Scientist: The target is the DNA mimic protein DMP19 C-terminal domain-containing protein from Bacteroidales.

Target sequence: MIEVRISDSKLQGAASAGVDAFLEAVISAIKDAIGGQLTGENITQLTSDQITLLAWDILHNEVMDGGFVQLIHNGYGAFIYKNPTAKAFREWGLRDLYKLIDKSRRYYNMYHDEIEQDCTDEEFMAMFERFAKFDDFDDDFVENEEEWSNQIAVYVDDHLSDFVTVEN

Starting antibody Fv, with heavy (HC) and light (LC) chains each numbered sequentially: VH: QVQLKQSGPGLVQPSQSLSITCTVSGFSLSYFTIHWVRQSPGKGLEWLGVIDYDGDTDYNTPFTSRLSINKDNSKSQVFFKMNSLQSNDTAIYYCARSFRGRRWYLDYWGQGTLVTVSA VL: DILLTQSPVILSVSPGERVSFSCRASQSISRRLHWYQQRTNGSPRLLIKYATLLQSGIPSRFSGSGSGTDFTLSINSVESEDIADYYCQQDRSLPLTFGAGTKLELK

The predicted pose of the binder on its target:
């Protein structure tokens, strides 16, 4: 397993700036240790907890921006739906997030081939109407994302050595 | 190429009606939501109302008796009508887009229509 | 209605300085707070959605933070093109409401 390091001063500064800054500091440290983006090759260097935190980062950025349709279109569907990501969130205590991912998997399975096709901007805008089955999942995510961010930050803080090695 | 184009400026006499057409391109009115916002020196940016993908409308309380928003999806047009204008209705009127549902950040705006209500 | 209070009314800074804009909500709105830029004679332009998410095409010198009632927009190194009015807007409930704005000017 790769060692992920972060200075105590950076971590304390980020924590005092809020939940988002705290999570970003930890996520950035993990990404820096693997040389940038998560890949099928470098994922083997990370623990389940570290992978699950990176999955949250992807979920949050993509769903809050353009919904589950965008997440799938940008190629992240397999990472979120074909790995034990939902079960990992359940183990962290995020049962409603687990249920959301699990319920939306049916529509990923039905539609991902169509959603993943290269398209023009106009065709992409049309996908939101074509795949409006995701709208309720998008709305549920937006309604709960603050609470889930807070719960994730608590988990990361309580299990900090599972994500990073803090240096003085 | 998302674009919202508004009908041009207007000079309106007191107590008359204002009509503005917002013509959209690059997206479908059968999915996206159109909001109306005005901007004046006295009140700043003020939300007036919305027409949703299915034609449901919501109006800001002060305007419910004199505001009507309608659309024609096949023409890609949204129609704003406000009655009984007074001098304090002088403002720039905007149409702006959001996703359907409850994600009401306004990602694309029309160019604005300056409406002057003469004294 | 949810009141958004922006402060200060005017920010005067030198190019290259870091600047922060404040928005305070009259009740918790979670992270349902969006930031807009408006240049002279222009329409509002979405910068930040959901308090922290940078809109596509917006320079990375812009960032947002906050949740609940207190929100901040930051520019980490002000450029001359950033001279504009800045507005916050909530979408927790209808009616949508905007702050009164903060004007950014160069000293």
């Amino acid at each position: 397993m790769i060692e992920v390091r972060i200075s105590d001063s950076k971590l304390q500064g980020a924590a005092s700036a809020g939940v988002d800054a705290f999570l970003e500091a930890v996520i950035s440290a993990i990404k820096d240790a693997i040389g940038g983006q998560l890949t099928g090759e470098n994922i083997t260097q990370l623990t389940s907890d570290q992978i699950t935190l990176l999955a949250w980062d992807i979920l949050h950025n993509e769903v809050m921006d353009g919904g589950f349709v965008q997440l799938i279109h940008n190629g992240y569907g397999a990472f979120i739906y074909k790995n034990p990501t939902a079960k990992a969130f359940r183990e962290w205590g995020l049962r409603d997030l687990y249920k959301l991912i699990d319920k939306s998997r049916r529509y990923y399975n039905m539609y991902h081939d169509e959603i993943e096709q290269d398209c023009t901007d106009e065709e992409f805008m049309a996908m939101f109407e074509r795949f409006a089955k995701f709208d309720d999942f998008d709305d549920d995510f937006v309604e709960n994302e603050e609470e889930w961010s807070n719960q994730i930050a608590v988990y990361v803080d309580d299990h900090l050595s599972d994500f990073v090695t803090v240096e003085n | 190429q998302v674009q919202l184009k508004q009908s041009g400026p207007g000079l309106v006499q007191p107590s008359q009606s204002l009509s503005i057409t917002c013509t959209v391109s690059g997206f479908s009115l059968s999915y996206f939501t159109i909001h109306w916002v005005r901007q004046s020196p006295g009140k700043g940016l003020e939300w007036l109302g919305v027409i949703d993908y299915d034609g449901d409308t919501d109006y800001n309380t002060p305007f419910t008796s004199r505001l009507s928003i309608n659309k024609d999806n096949s023409k890609s047009q949204v129609f704003f009508k406000m009655n009984s204008l007074q001098s304090n209705d002088t403002a720039i009127y905007y149409c702006a887009r959001s996703f359907r549902g409850r994600r009401w950040y306004l990602d694309y705006w029309g160019q604005g229509t300056l409406v002057t209500v003469s004294a | 209605d949810i009141l958004l209070t922006q402060s200060p009314v005017i920010l005067s800074v030198s190019p290259g300085e870091r600047v922060s804009f404040s928005c305070r909500a009259s009740q918790s709105i979670s992270r349902r707070l969006h930031w807009y830029q408006q240049r002279t004679n222009g329409s509002p332009r979405l910068l930040i959605k959901y308090a922290t998410l940078l809109q596509s095409g917006i320079p990375s010198r812009f960032s947002g933070s906050g949740s609940g009632t207190d929100f901040t927009l930051s520019i980490n190194s002000v450029e001359s093109e950033d001279i504009a009015d800045y507005y916050c807007q909530q979408d927790r409930s209808l009616p949508l409401t905007f702050g009164a704005g903060t004007k950014l000017e160069l000293k």

Colleague: All the structures and binding effects here are predicted by computation, and none is measured.

Scientist: What happens with histidine in place of HC Arg103, in CDR-H3?

Colleague: The modelled interaction gets much weaker. The arginine forms a salt bridge with target Asp138 and rests against Val142, whereas the variant has no reliable pose. Histidine is shorter and mostly uncharged, so it probably cannot replace that bridge.

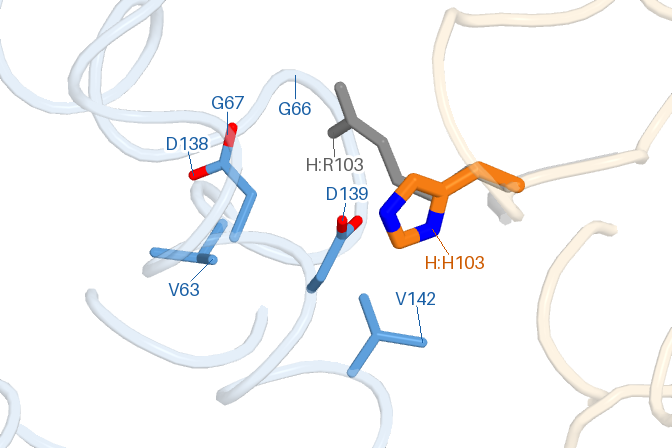
Histidine in place of HC Arg103, overlaid on the parent's pose near target Asp138, Asp139 and Val142, with the old side chain gray, the new orange and target residues blue. Each close-up shows one of several predicted models, with close polar atoms joined by dashes; the text counts only contacts that most of the models share.

Scientist: And glycine in place of its neighbor, HC Arg102?

Colleague: Again the modelled interaction is far weaker. The arginine only grazes target Asp139, yet without it no dependable pose emerges. So slight a contact hardly explains this, though lost positive charge or a floppier loop might.

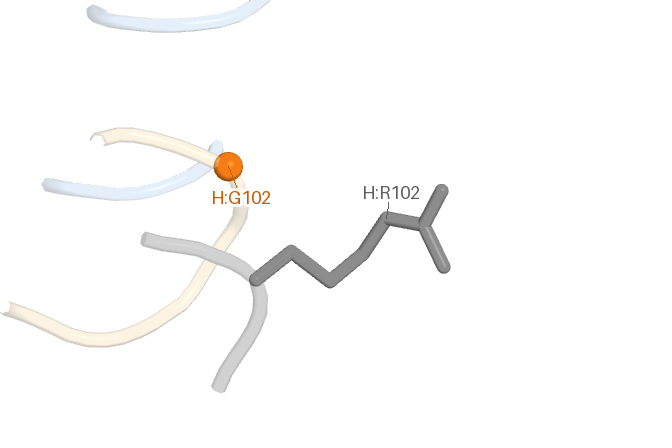
Glycine in place of HC Arg102, with no target residue close enough to draw.

Scientist: How about tyrosine in place of HC Gly26, in CDR-H1?

Colleague: The modelled interaction stays about the same. Glycine scarcely reaches target Met125, while the tyrosine lies against Glu122. There is room for a ring, but the added contact brings no evident benefit, so the parent sequence stays.

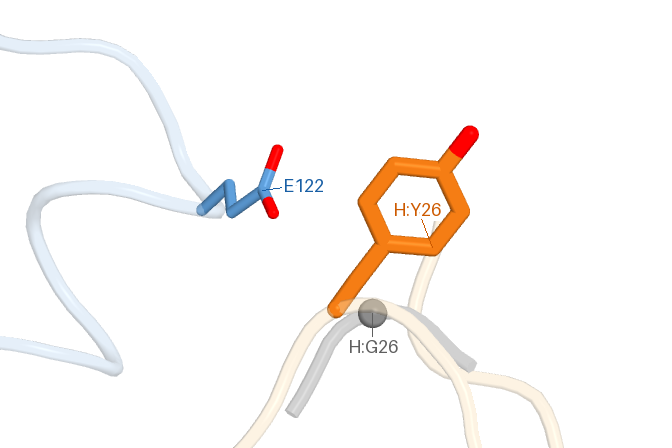
Tyrosine in place of HC Gly26, beside target Glu122.

Scientist: What does isoleucine in place of HC Arg100, in CDR-H3, do?

Colleague: It makes the modelled interaction much weaker. Arg100 pairs with target Asp135, and with isoleucine the antibody has no clear placement. A hydrophobic side chain offers that carboxylate neither charge nor hydrogen bonds, which likely accounts for the loss.

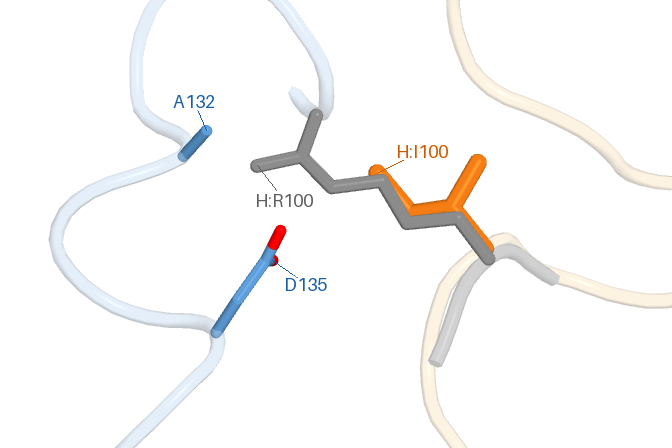
Isoleucine in place of HC Arg100, overlaid on the parent's pose near target Ala132 and Asp135.

Scientist: Suppose CDR-H1 takes glutamine in place of HC Gly26 and leucine in place of HC Ser28?

Colleague: The modelled interaction weakens sharply. Glutamine settles against target Glu122, as tyrosine does, and leucine merely brushes Glu129, as serine does. These contacts don't explain the drop, and neither change can be singled out.

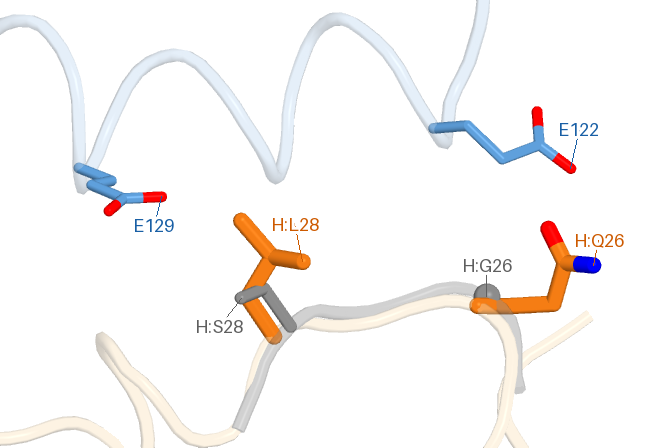
Glutamine in place of HC Gly26 and leucine in place of HC Ser28, near target Glu122 and Glu129.

Scientist: What about alanine in place of HC Ser30, in CDR-H1, with lysine in place of LC Arg31, in CDR-L1?

Colleague: Together they leave the modelled interaction far weaker. Alanine lacks the hydroxyl that bonds to target Glu129. Lysine keeps the salt bridges to target Asp20 and Glu145 and adds a hydrogen bond to His60, but gives up arginine's contacts with Glu146 and Ser149. LC Ser30 gains packing against target Glu146, while LC Arg32 loses its bridge to target Glu143. The lost polar contacts may be responsible, but either change could carry the cost.

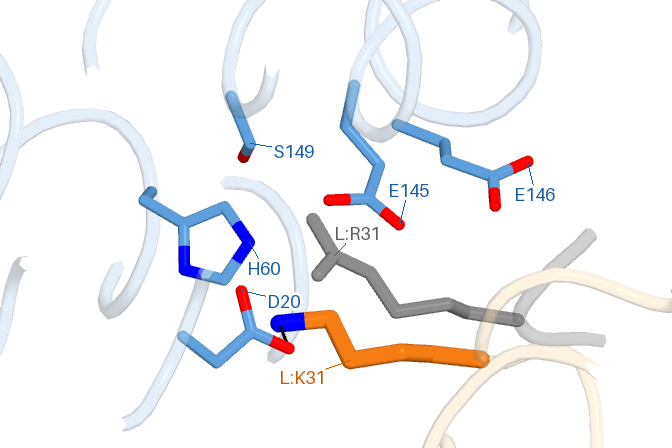
Lysine in place of LC Arg31, among target Asp20, His60, Glu145, Glu146 and Ser149.

Scientist: And valine in place of HC Phe99, in CDR-H3?

Colleague: The modelled interaction gets weaker. Phe99 packs against target Phe128, and valine, apparently too short, makes no lasting contact. New contacts from LC Arg31 to target Glu145 and from LC Lys49 to the backbone of target Asp65 do not compensate.

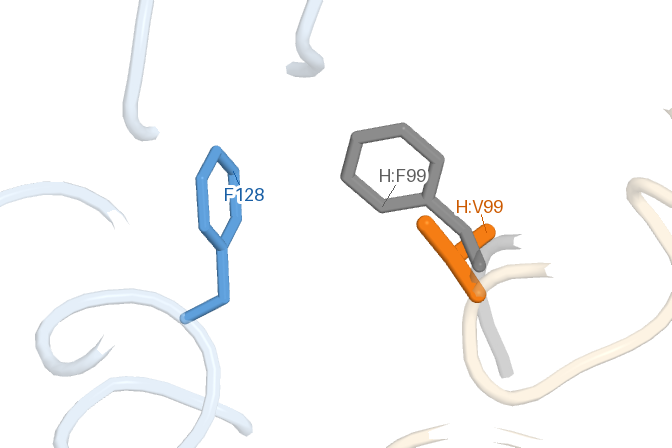
Valine in place of HC Phe99, near target Phe128.

Scientist: How does glutamate in place of HC Arg100 fare with isoleucine in place of LC Leu53, in CDR-L2?

Colleague: That pair gives a much weaker modelled interaction. The parent's bridge from Arg100 to target Asp135 and packing of Leu53 on target Met64 give way to an uncertain pose. Glutamate should repel Asp135, and replacing Arg100 is costly by itself, so I suspect that change, though this variant cannot separate them.

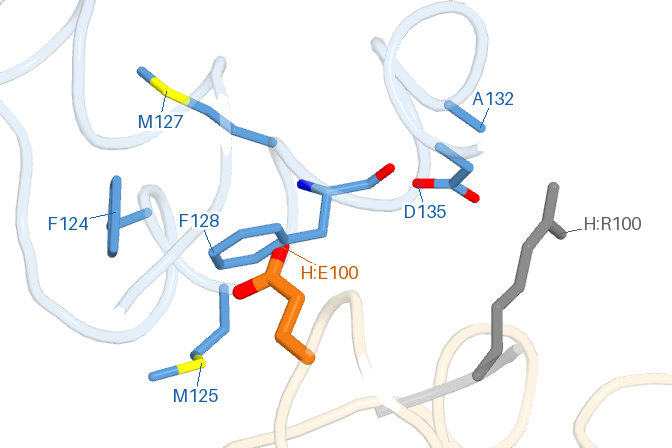
Glutamate in place of HC Arg100, overlaid on the parent's pose near target Met125, Phe128, Ala132 and Asp135.

Scientist: What comes of lysine in place of HC Arg102 and phenylalanine in place of LC Thr52, in CDR-L2?

Colleague: The modelled interaction gets stronger, and this variant becomes the parent sequence. Lysine keeps the charge and the faint touch on target Asp139. Where threonine hardly reaches target Asp20, phenylalanine packs against His60. LC Lys49 and LC Leu53 also gain contacts with target Asp65, although HC Phe32 leaves target Met125 and LC Arg32 loses its bridge to target Glu143. The new ring packing is a plausible cause, but neither change is tested alone.

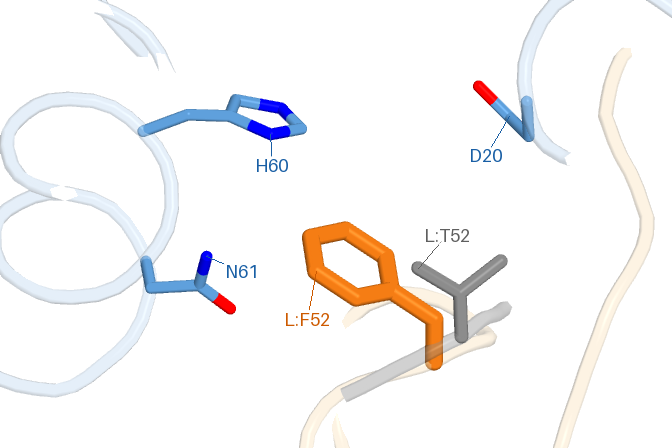
Phenylalanine in place of LC Thr52, near target Asp20, His60 and Asn61.

Scientist: And isoleucine in place of LC Leu53, by itself?

Colleague: This strengthens the modelled interaction, so the parent sequence takes it on. Both side chains lie against target Met64 and Asp65, but HC Phe32 now regains target Met125 and LC Arg32 regains target Glu143. Branching nearer the backbone may subtly reseat the antibody.

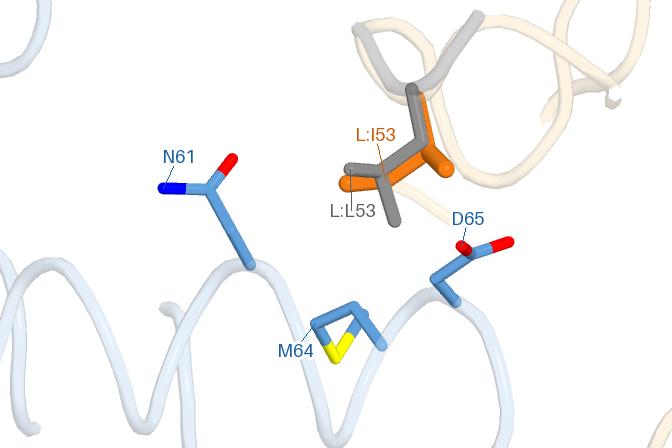
Isoleucine in place of LC Leu53, beside target Asn61, Met64 and Asp65.

Scientist: What about phenylalanine in place of HC Arg103?

Colleague: The modelled interaction becomes far weaker. In this parent, Arg103 bridges to target Asp135, Asp138 and Asp139, and the variant finds no convincing pose. As with histidine, a ring seems a poor substitute for a long cation in this acidic cluster.

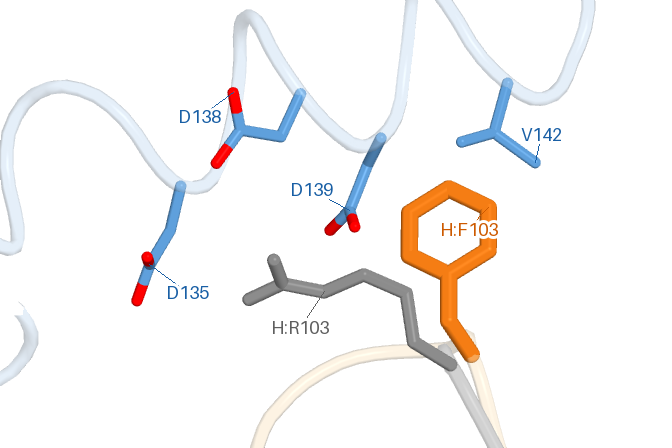
Phenylalanine in place of HC Arg103, overlaid on the parent's pose near target Asp135, Asp138, Asp139 and Val142.

Scientist: And histidine in place of HC Tyr105, in CDR-H3?

Colleague: The modelled interaction is essentially unchanged, and the parent sequence stays. Tyrosine only skims target Asp65 in this parent, and histidine holds no consistent contact, so there is probably little to lose.

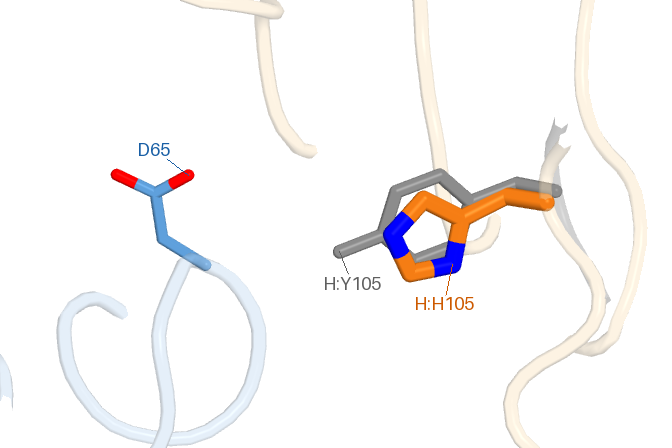
Histidine in place of HC Tyr105, near target Asp65.

Scientist: What does tyrosine in place of HC Lys102 give?

Colleague: A much weaker modelled interaction. Lysine's glancing contact with target Asp139 gives way to no trustworthy pose. Arginine and lysine are tolerated here while glycine and tyrosine are not, which suggests that positive charge near the acidic surface matters even without a salt bridge.

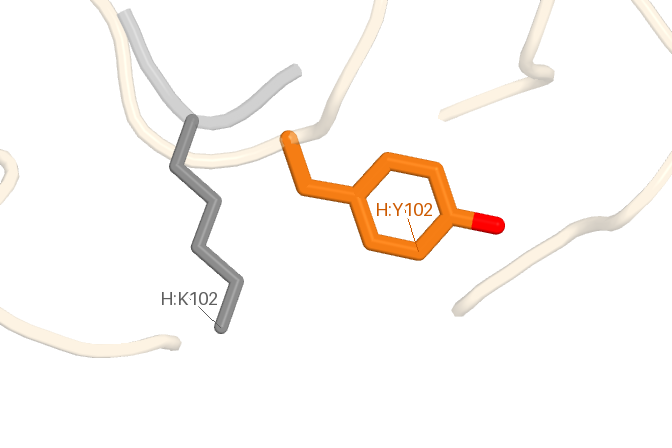
Tyrosine in place of HC Lys102, overlaid on the parent's pose, with no target residue close enough to draw.

Scientist: How does isoleucine in place of HC Arg100 behave in the current parent?

Colleague: Once more, the modelled interaction gets much weaker. The bridge to target Asp135 goes, and the pose becomes unreliable. The changes adopted so far do not appear to relieve the need for that pairing.

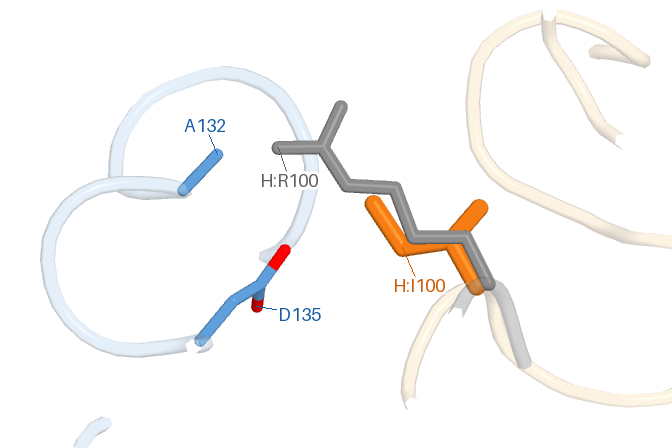
Isoleucine in place of HC Arg100, overlaid on the current parent's pose near target Ala132 and Asp135.

Scientist: And lysine in place of HC Arg97, at the base of CDR-H3?

Colleague: The modelled interaction grows stronger, making this the parent sequence. Either residue only just reaches target Met125, but HC Phe32 adds packing against target Phe128, and LC Ile53 against target Asn61. The benefit looks indirect, perhaps because the slimmer lysine lets nearby loops settle.

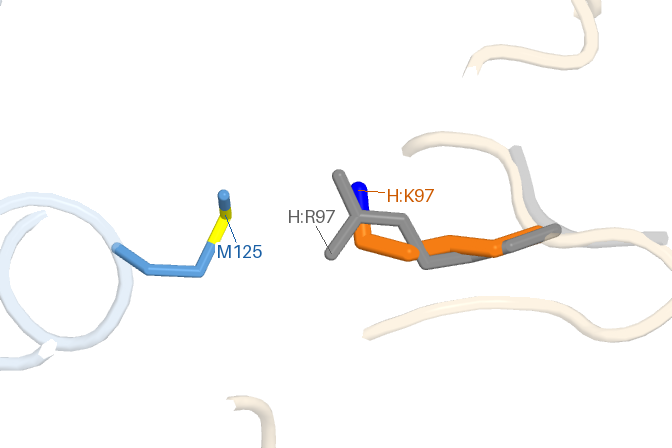
Lysine in place of HC Arg97, near target Met125.

Scientist: What about arginine in place of HC Lys97, with tyrosine in place of LC Arg32, in CDR-L1?

Colleague: The modelled interaction ends up far weaker. The light touch of Lys97 on target Met125 and the bridge from Arg32 to target Glu143 are replaced by an uncertain pose. Arg97 merely restores the previous parent, which points to tyrosine for the lost pose. Since an earlier parent manages without that bridge, the missing charge or the ring's bulk may matter more.

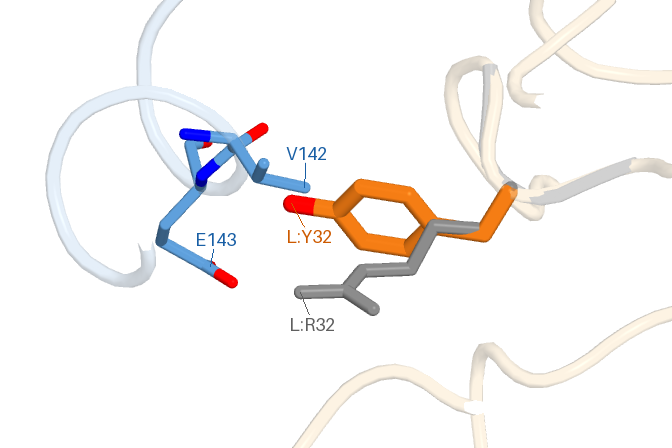
Tyrosine in place of LC Arg32, overlaid on the parent's pose near target Val142 and Glu143.

Scientist: Which design is best overall?

Colleague: The one carrying HC Lys97, HC Lys102, LC Phe52 and LC Ile53. Its modelled interaction is much stronger than the starting antibody's, and its interface is confidently predicted.

Final sequence: VH: QVQLKQSGPGLVQPSQSLSITCTVSGFSLSYFTIHWVRQSPGKGLEWLGVIDYDGDTDYNTPFTSRLSINKDNSKSQVFFKMNSLQSNDTAIYYCAKSFRGKRWYLDYWGQGTLVTVSA VL: DILLTQSPVILSVSPGERVSFSCRASQSISRRLHWYQQRTNGSPRLLIKYAFILQSGIPSRFSGSGSGTDFTLSINSVESEDIADYYCQQDRSLPLTFGAGTKLELK

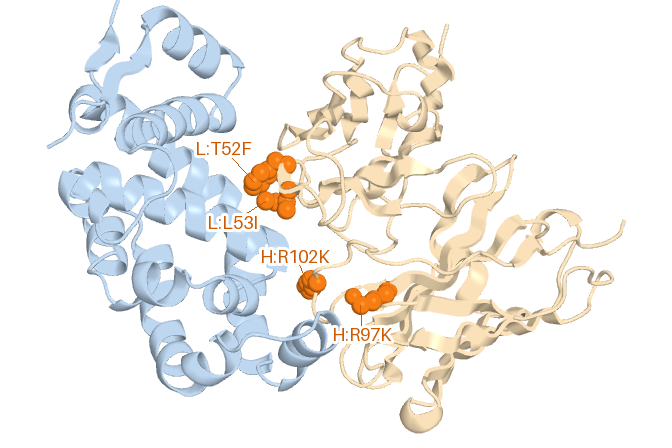
The whole final complex, with the target pale blue, the binder pale orange and side chains that differ from the start as orange spheres.

Scientist: So what does this target want from a binder?

Colleague: The predictions favor long, positive side chains facing its acidic helices: HC Arg100 at target Asp135, HC Arg103 at target Asp138, and lysine or arginine at HC 102. LC Arg31 pairs with target Asp20 and Glu145, LC Arg32 and Arg92 with target Glu143, and LC Lys49 with target Asp65, though these are less directly tested.

They also favor aromatic and hydrophobic packing: HC Tyr31, Phe32 and Phe99 around target Phe128, LC Phe52 on target His60, and LC Tyr50 and Ile53 on target Met64. Lysine is preferred to arginine at HC 97, while tyrosine at HC 26 and histidine at HC 105 make little difference. The predictions argue against shrinking HC Phe99 and, above all, against neutral or acidic replacements for the positive residues of CDR-H3.